The target was a bacterial WGR domain-containing protein, and the sequence used may represent a single domain of it. Its binding site spanned several β-strands, bearing both aliphatic and charged side chains, together with an adjoining loop and part of the C-terminal tail. The binder was a nanobody of 125 residues. All structures and effects on binding described here were computed, and none was measured.

Target sequence: MSPEPICLRFENVTPPHRKFYEVEVELSLFYPKRLVRRWGRIGARRPRSIRMVMSDPSELARQIGLIAQRRRQHGYQTVVEVRLPVIEASAA

Starting nanobody sequence: QVQLVESGGGSVQAGGSLRLSCAASGTGVRFTELGWFRQAPGKEREGVAALIVKSGTTYYADSVKGRFTVSLDNAKNTVYLQMNSLKPEDTALYYCAAVARFRVAPGLHASRIYWGQGTQVTVSA

Backbone model:
Amino acid sequence: MSPEPICLRFENVTPPHRKFYEVEVELSLFYPKRLVRRWGRIGARRPRSIRMVMSDPSELARQIGLIAQRRRQHGYQTVVEVRLPVIEASAA
Amino acid sequence: QVQLVESGGGSVQAGGSLRLSCAASGTGVRFTELGWFRQAPGKEREGVAALIVKSGTTYYADSVKGRFTVSLDNAKNTVYLQMNSLKPEDTALYYCAAVARFRVAPGLHASRIYWGQGTQVTVSA
Repeated sequence: MSPEPICLRFENVTPPHRKFYEVEVELSLFYPKRLVRRWGRIGARRPRSIRMVMSDPSELARQIGLIAQRRRQHGYQTVVEVRLPVIEASAA
Repeated sequence: QVQLVESGGGSVQAGGSLRLSCAASGTGVRFTELGWFRQAPGKEREGVAALIVKSGTTYYADSVKGRFTVSLDNAKNTVYLQMNSLKPEDTALYYCAAVARFRVAPGLHASRIYWGQGTQVTVSA
């Protein structure tokens, strides 16, 4: 399976807009992964934030895809995309 | 770069105690969770205990509740597992695990899970 995005940032800076939307996959040793979504005006001190528990890995990928599609439909462009492979890192 | 250094494994008789330690370090990272997993021969790796660094919230597998205690020295990023009333079925390779959060761009973070090399615990009847 393709690695899932670990985090994404979208921005809409077409005037008069100056707004962002971010998605981060938050990992846990015992809890299911969480999808953290943040958005607001670029430079805002206190952007909005929602944390969603994602019990099913396929649902996580689907939600990220839907968010990305909707952001692009609303004039956002992807400005950061970080994807890390699911690999076990050895302690050096 | 993240390093997890485990110690404290060994052999004891049933009813005995052991204390495992794991020192976690890394440049440019913040550890958000630290914990312990174990794997016995022929079995799948299972979670044993973990804690959330910020809140101190702890989690234990049902099979170890009341016998094992996970704790953190926050100043040293060192997680401990105190194992009391050990049973032969606790025999396994014990792994330190960490969730590290790091900056990938201004204001943007990512997380990754890291594993130690493991330390053997053997409990004889």

Residues were numbered sequentially along each chain, without an antibody numbering scheme. At the outset, the target loop carrying Leu29 and Phe30 lay against nanobody Glu33 (CDR1), Phe37 (framework), and Ala50 and Tyr59 (CDR2). CDR3 reached this loop and extended across the strands, where its Arg101 formed a salt bridge with target Glu24. Each design added mutations to the incumbent, the best nanobody so far, and was compared with it.

Arg112→Tyr, in CDR3, left the modelled interaction essentially unchanged. Arginine had rested against target Leu84 and Ile87, and tyrosine also reached Ile6. An aromatic ring is a reasonable partner for these aliphatic residues, but the extra contact brought no evident benefit, and the starting design remained the incumbent.

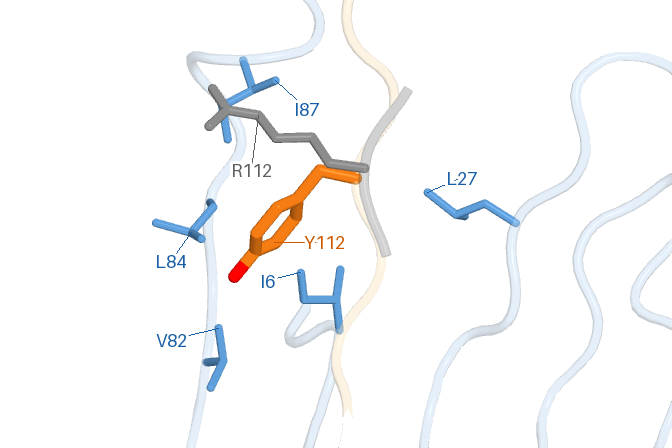
Arg112→Tyr near target Ile6, Leu84 and Ile87, with the old side chain in gray, the new one in orange and target residues in blue. Throughout, dashed lines are the polar contacts of just the one model drawn; the text goes by what most predictions agree on, which may be fewer bonds.

With Gly35→Leu in CDR1 and Gly107→Ala and Leu108→Met in CDR3, the modelled interaction became much weaker. Met108 added target Leu8 and Arg9 to leucine's contacts, while Ala107 only grazed target Glu22. Leu35 pressed on target Leu29, which glycine had scarcely reached, and nanobody Glu33 and Ala97 lost their packing against it. The larger side chain may have crowded the space that Leu29 occupied.

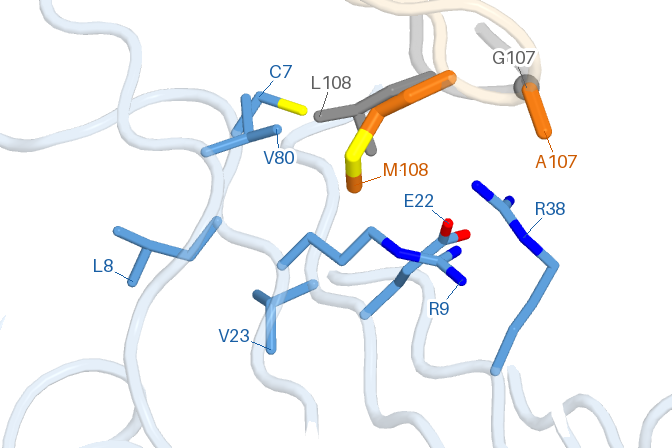
Leu108→Met and Gly107→Ala beside target Cys7, Arg9, Glu22, Arg38 and Val80.

Ile52→Leu in CDR2, paired with Leu108→Asn, made little difference to the modelled interaction. Position 52 lost only a marginal contact with target Tyr31. Asn108 kept target Cys7, gave up Val80, reached Arg9 and hydrogen-bonded to Glu22. This mixed polar and nonpolar patch apparently accommodated an amide as well as a leucine.

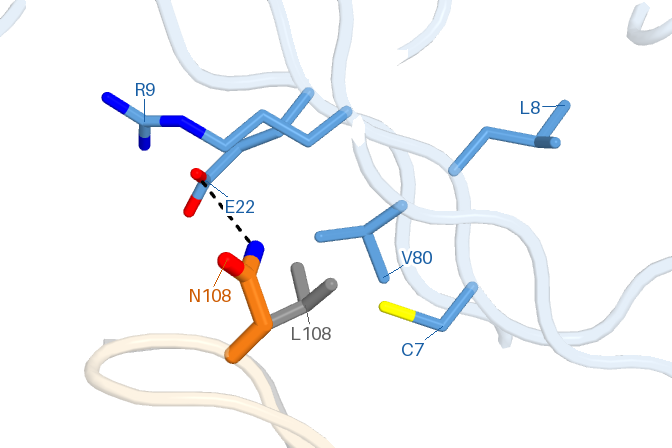
Leu108→Asn among target Cys7, Arg9, Glu22 and Val80.

Gly35→Tyr with Phe102→Asn in CDR3 weakened the modelled interaction severely. No reliable binding arrangement emerged, so the new contacts could not be read. Crowding near target Leu29 and loss of the phenylalanine's packing on target Leu84 were both possible causes.

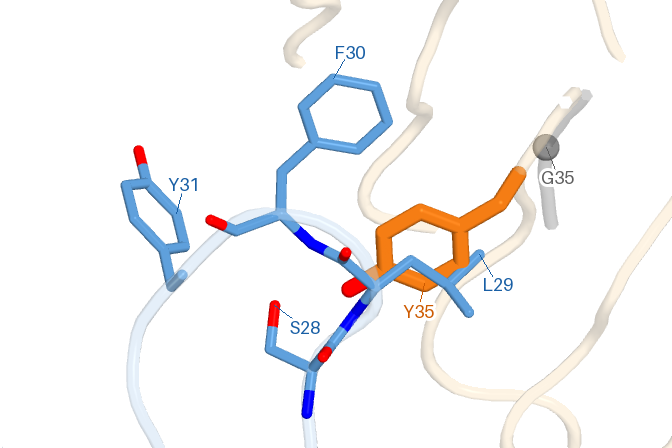
Gly35→Tyr near target Leu29 and Phe30, with the variant laid onto the earlier design's pose.

Combining Gly35→Phe with Tyr114→His in CDR3 also gave a far weaker modelled interaction, again with an uncertain placement. Tyr114 had only brushed target Ala89, so the ring at position 35 was the likelier cause. All three bulky replacements of this glycine had accompanied large losses, although none was tested alone.

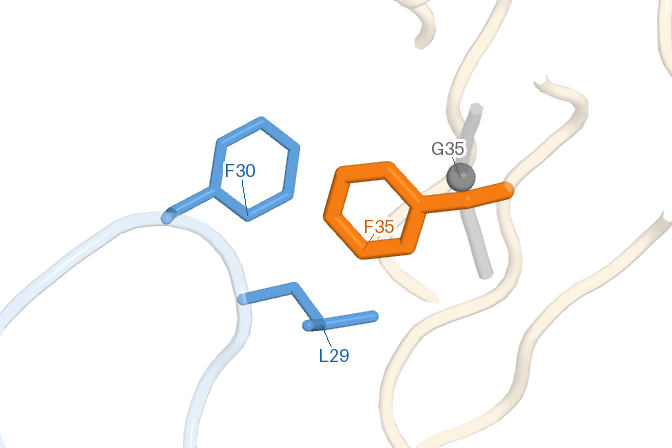
Gly35→Phe beside target Leu29 and Phe30.

The single mutation Arg101→Pro weakened the modelled interaction. The salt bridge with target Glu24 disappeared, and proline made no lasting contact in its place. Nanobody Val99 also lost target Leu27, although other contacts formed nearby. The cost may have come from the missing charge pair or from proline's restriction of the CDR3 backbone.

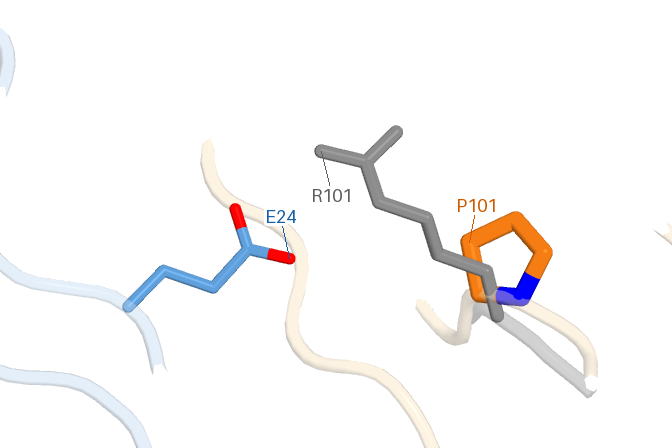
Arg101→Pro opposite target Glu24.

When Glu33→Arg was joined with Leu108→Tyr, the modelled interaction weakened sharply, and the nanobody could not be placed with confidence. Glu33 had hydrogen-bonded to target Ser28 and the backbone of Leu29, and arginine cannot accept hydrogen bonds as a carboxylate does. The tyrosine may also have been too large for leucine's place by target Cys7 and Val80.

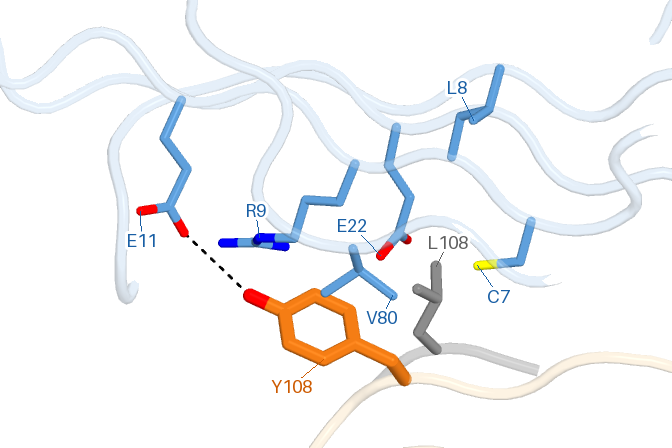
Leu108→Tyr near target Cys7, Glu22 and Val80.

Tyr114→Leu had no appreciable effect on the modelled interaction. Only the faint contact with target Ala89 was lost, suggesting that this position lay at the periphery of the interface.

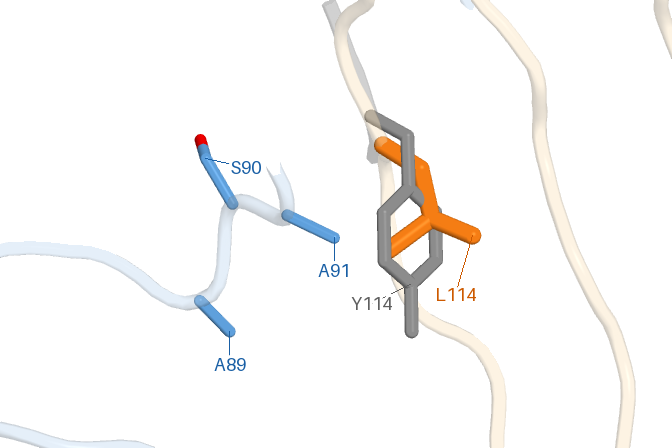
Tyr114→Leu beside target Ala89, Ser90 and Ala91.

After Ala110→Ser and Ser111→Gln in CDR3, the modelled interaction was about as strong as before. Ser111 had touched only target Leu27, whereas glutamine also lay against Glu26 and hydrogen-bonded to Glu24 and the Leu27 backbone. Ser110, however, lost alanine's packing on target Ile6. The changes may have cancelled, or the new hydrogen bonds may merely have replaced bonds to water.

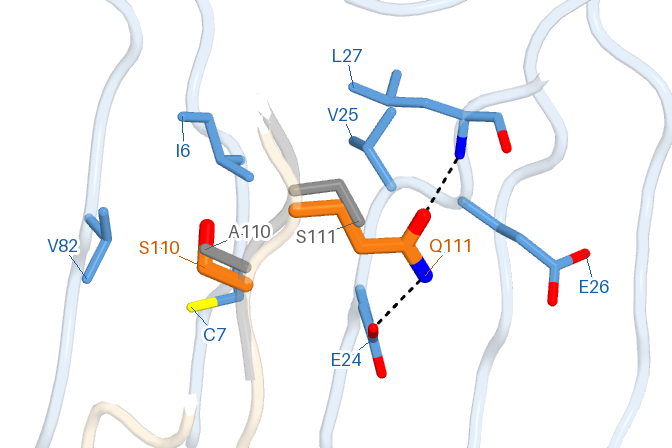
Ser111→Gln and Ala110→Ser near target Ile6, Glu24, Glu26 and Leu27.

Three adjacent CDR3 mutations, Ser111→Ala, Arg112→Tyr and Ile113→Tyr, strengthened the modelled interaction, and this design became the incumbent. Ala111 stayed on target Leu27, and Tyr112 lay against target Ile6, Leu84 and Pro85. Tyr113 retained isoleucine's contacts with target Leu27 and Leu29 and added a hydrogen bond to the Ser28 backbone. Since Arg112→Tyr alone had been neutral, this pairing of packing with a hydrogen bond was a plausible source of the gain, though it was not isolated.

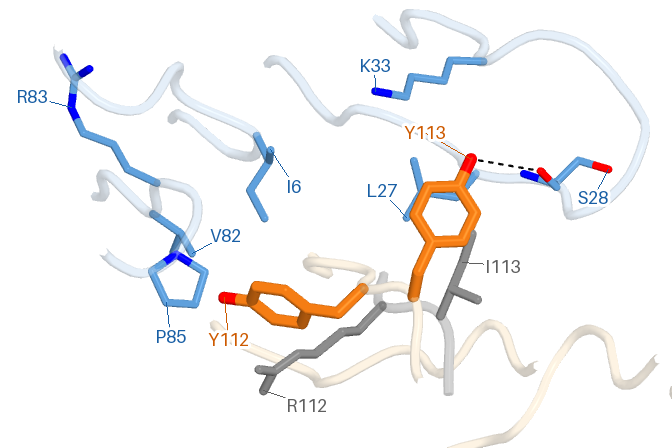
Ile113→Tyr and Arg112→Tyr near target Ile6, Leu27, Ser28 and Pro85.

Ala97→Lys and Ala105→Ser, both in CDR3, made the modelled interaction stronger again and were carried forward. Lys97 touched target Leu29 as alanine had, presumably through its aliphatic stem, and formed no salt bridge. Ser105 lost a slight contact with target Val80, while nanobody Val104 gained target Cys7. These small shifts did not clearly explain the improvement.

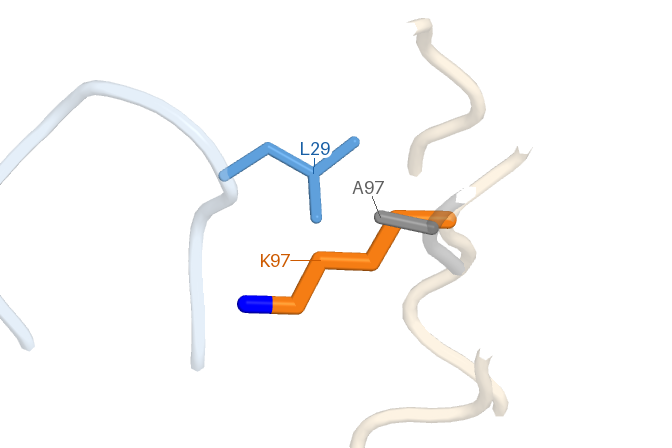
Ala97→Lys beside target Leu29.

Introducing Ala50→Pro together with His109→Lys in CDR3 produced a weaker modelled interaction. Pro50 still met target Leu29 and Phe30, and position 109 kept its backbone hydrogen bond to target Glu24, but nanobody Arg101 lost its salt bridge to that glutamate. That loss, or strain from the proline, could have contributed.

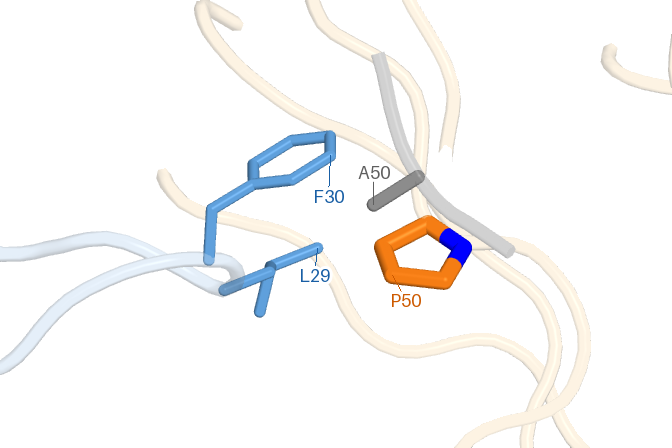
Ala50→Pro against target Leu29 and Phe30.

Glu33→Ser with Arg101→Asn greatly weakened the modelled interaction and left no dependable model of the complex. Serine was probably too short to reproduce the hydrogen bonds to target Ser28 and Leu29, and neutral asparagine could not form the salt bridge with target Glu24. The two effects could not be separated.

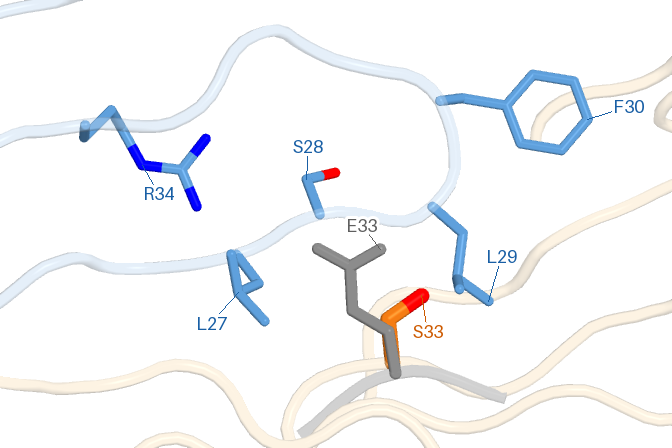
Glu33→Ser near target Ser28 and Leu29, with the variant laid onto the earlier design's pose.

A design carrying Leu34→Ile in CDR1, Tyr59→Arg and Tyr112→Trp showed a weaker modelled interaction. Position 34 remained marginal, and Trp112 lay against target Ile6 and Leu84. Arg59 still touched target Phe30 and added a hydrogen bond to its backbone. The contacts offered no clear explanation, although a charged side chain may have suited Phe30 less well than a ring.

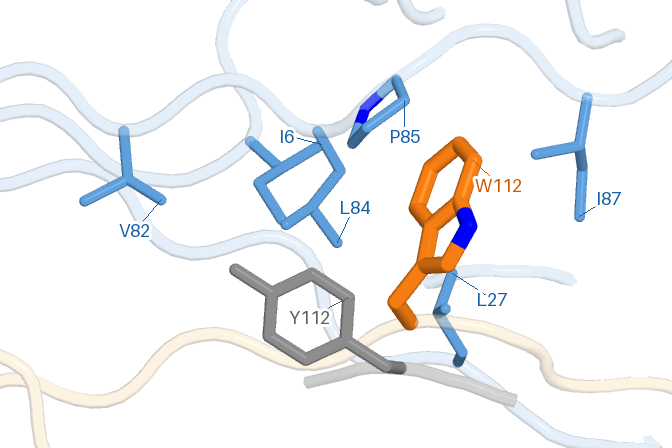
Tyr112→Trp near target Ile6, Leu84, Pro85 and Ile87.

His109→Tyr, together with the reversion Tyr113→Ile, also weakened the modelled interaction. The backbone hydrogen bond from position 109 to target Glu24 survived. Ile113, by contrast, kept only target Leu27, losing both Leu29 and the hydrogen bond to the Ser28 backbone. This supported a role for Tyr113 without excluding a cost at position 109.

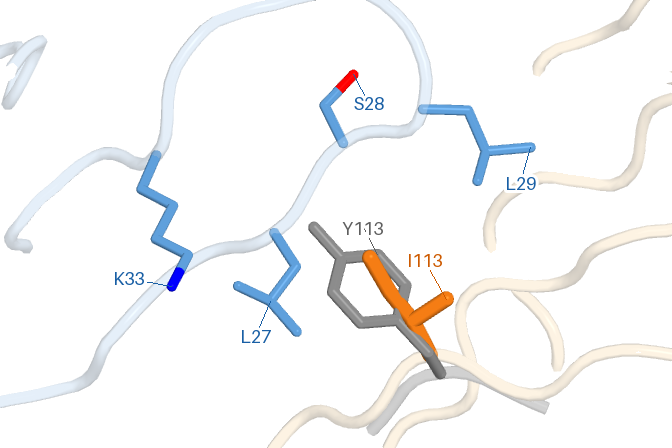
Tyr113→Ile beside target Leu27, Ser28 and Leu29.

With Ala111→Tyr alone, the modelled interaction grew stronger, and the mutation entered the incumbent. Alanine had reached only target Leu27, while the ring also covered Glu26. Nanobody Leu108 gained target Glu24, and Arg101 lost its salt bridge, which was evidently dispensable in this setting. Glutamine had earlier reached Glu26 without a net gain, so the broad, flat shape of tyrosine probably mattered.

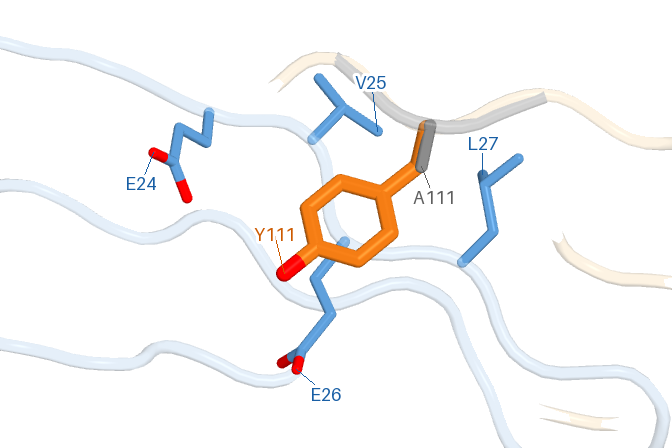
Ala111→Tyr along target Glu24, Val25, Glu26 and Leu27.

The modelled interaction became far weaker with Tyr59→Met, Gly107→Ser and the CDR3 mutation Val99→Leu. Met59 remained on target Phe30, and Ser107 kept a backbone hydrogen bond to target Arg38 while adding a hydrogen bond to Glu22. However, Leu99 lost valine's contact with target Leu29, as did nanobody Phe37 and Ala50. Poorer enclosure of that leucine was a likely cause.

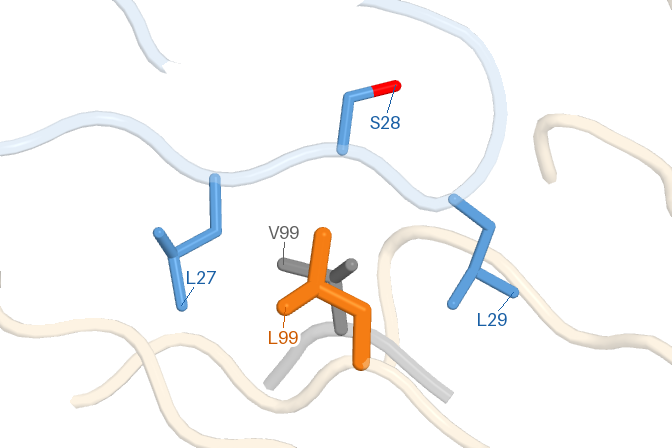
Val99→Leu beside target Leu27, Ser28 and Leu29.

Tyr59→Phe combined with Tyr111→Leu gave a weaker modelled interaction. Phe59 preserved the contact with target Phe30, but Leu111 touched only target Leu27 and no longer Glu26. Despite gains elsewhere, nanobody Phe37 lost target Leu29 and Leu108 lost target Glu24. The result was consistent with a preference for a ring at position 111, although the missing hydroxyl at 59 may also have mattered.

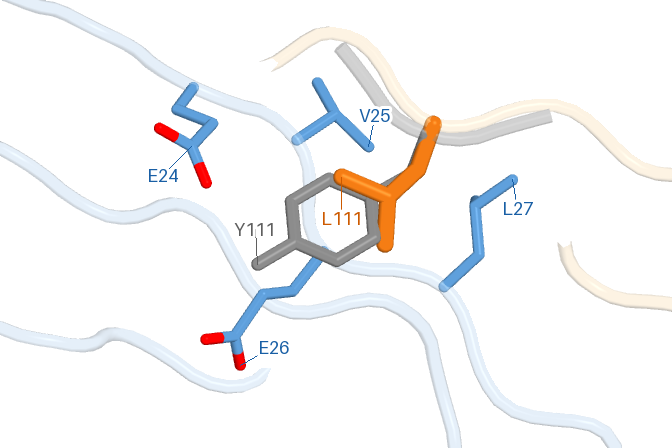
Tyr111→Leu along target Glu24, Glu26 and Leu27.

Glu33→Ser, Tyr59→Val and the CDR3 mutation Ala98→Gly together weakened the modelled interaction drastically. Val59 still met target Phe30, and position 98 remained marginal. Ser33 only grazed target Ser28 and Leu29 and made neither of glutamate's hydrogen bonds, the most conspicuous loss in this design.

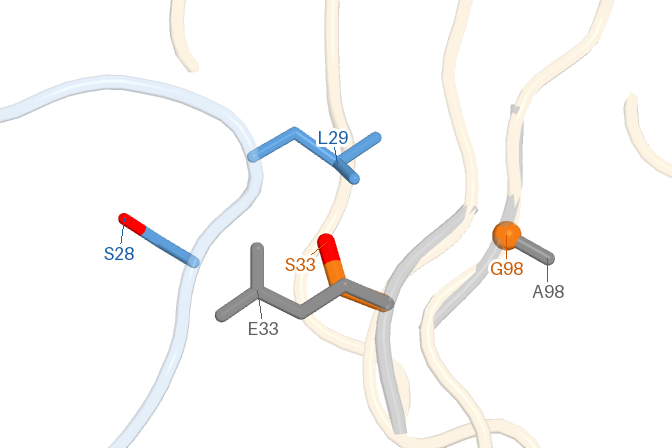
Glu33→Ser and Ala98→Gly near target Ser28 and Leu29, with the old binder laid onto the new pose.

The best design overall was therefore the one obtained with Ala111→Tyr. It differed from the start by Ala97→Lys, Ala105→Ser, Ser111→Tyr, Arg112→Tyr and Ile113→Tyr, all in CDR3. Its interface was predicted with confidence, and its modelled interaction was much stronger than that of the starting nanobody.

Final nanobody sequence: QVQLVESGGGSVQAGGSLRLSCAASGTGVRFTELGWFRQAPGKEREGVAALIVKSGTTYYADSVKGRFTVSLDNAKNTVYLQMNSLKPEDTALYYCKAVARFRVSPGLHAYYYYWGQGTQVTVSA

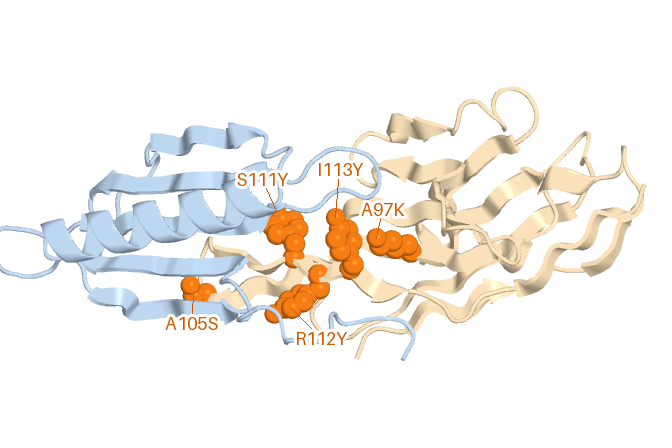
The final complex, with the target in pale blue, the nanobody in pale orange and the side chains that differ from the start as orange spheres.

Taken together, the predictions favoured a binder that closely enclosed the target loop from Leu27 to Phe30. Nanobody Phe37, Ala50, Lys97 and Val99 supplied nonpolar surface around target Leu29, Tyr59 met target Phe30, and Glu33 provided hydrogen bonds, with Gly35 apparently leaving the necessary room. They also favoured a run of tyrosines in CDR3: Tyr111 over target Glu26 and Leu27, Tyr112 against Ile6 and Leu84, and Tyr113 against the loop and hydrogen-bonded to its backbone. Only the benefit of Tyr111 was shown in isolation. Along the strands, nanobody Gly107 and His109 made backbone hydrogen bonds, while Val104 and Leu108 covered the patch around target Cys7, with asparagine tolerated at 108.

The predictions disfavoured bulky residues at nanobody position 35, replacement of Glu33 or Tyr59, and proline at 101, although all but the last were seen only alongside other mutations. Added hydrogen bonds did not reliably help, and the largest predicted losses generally involved changes around target Leu29.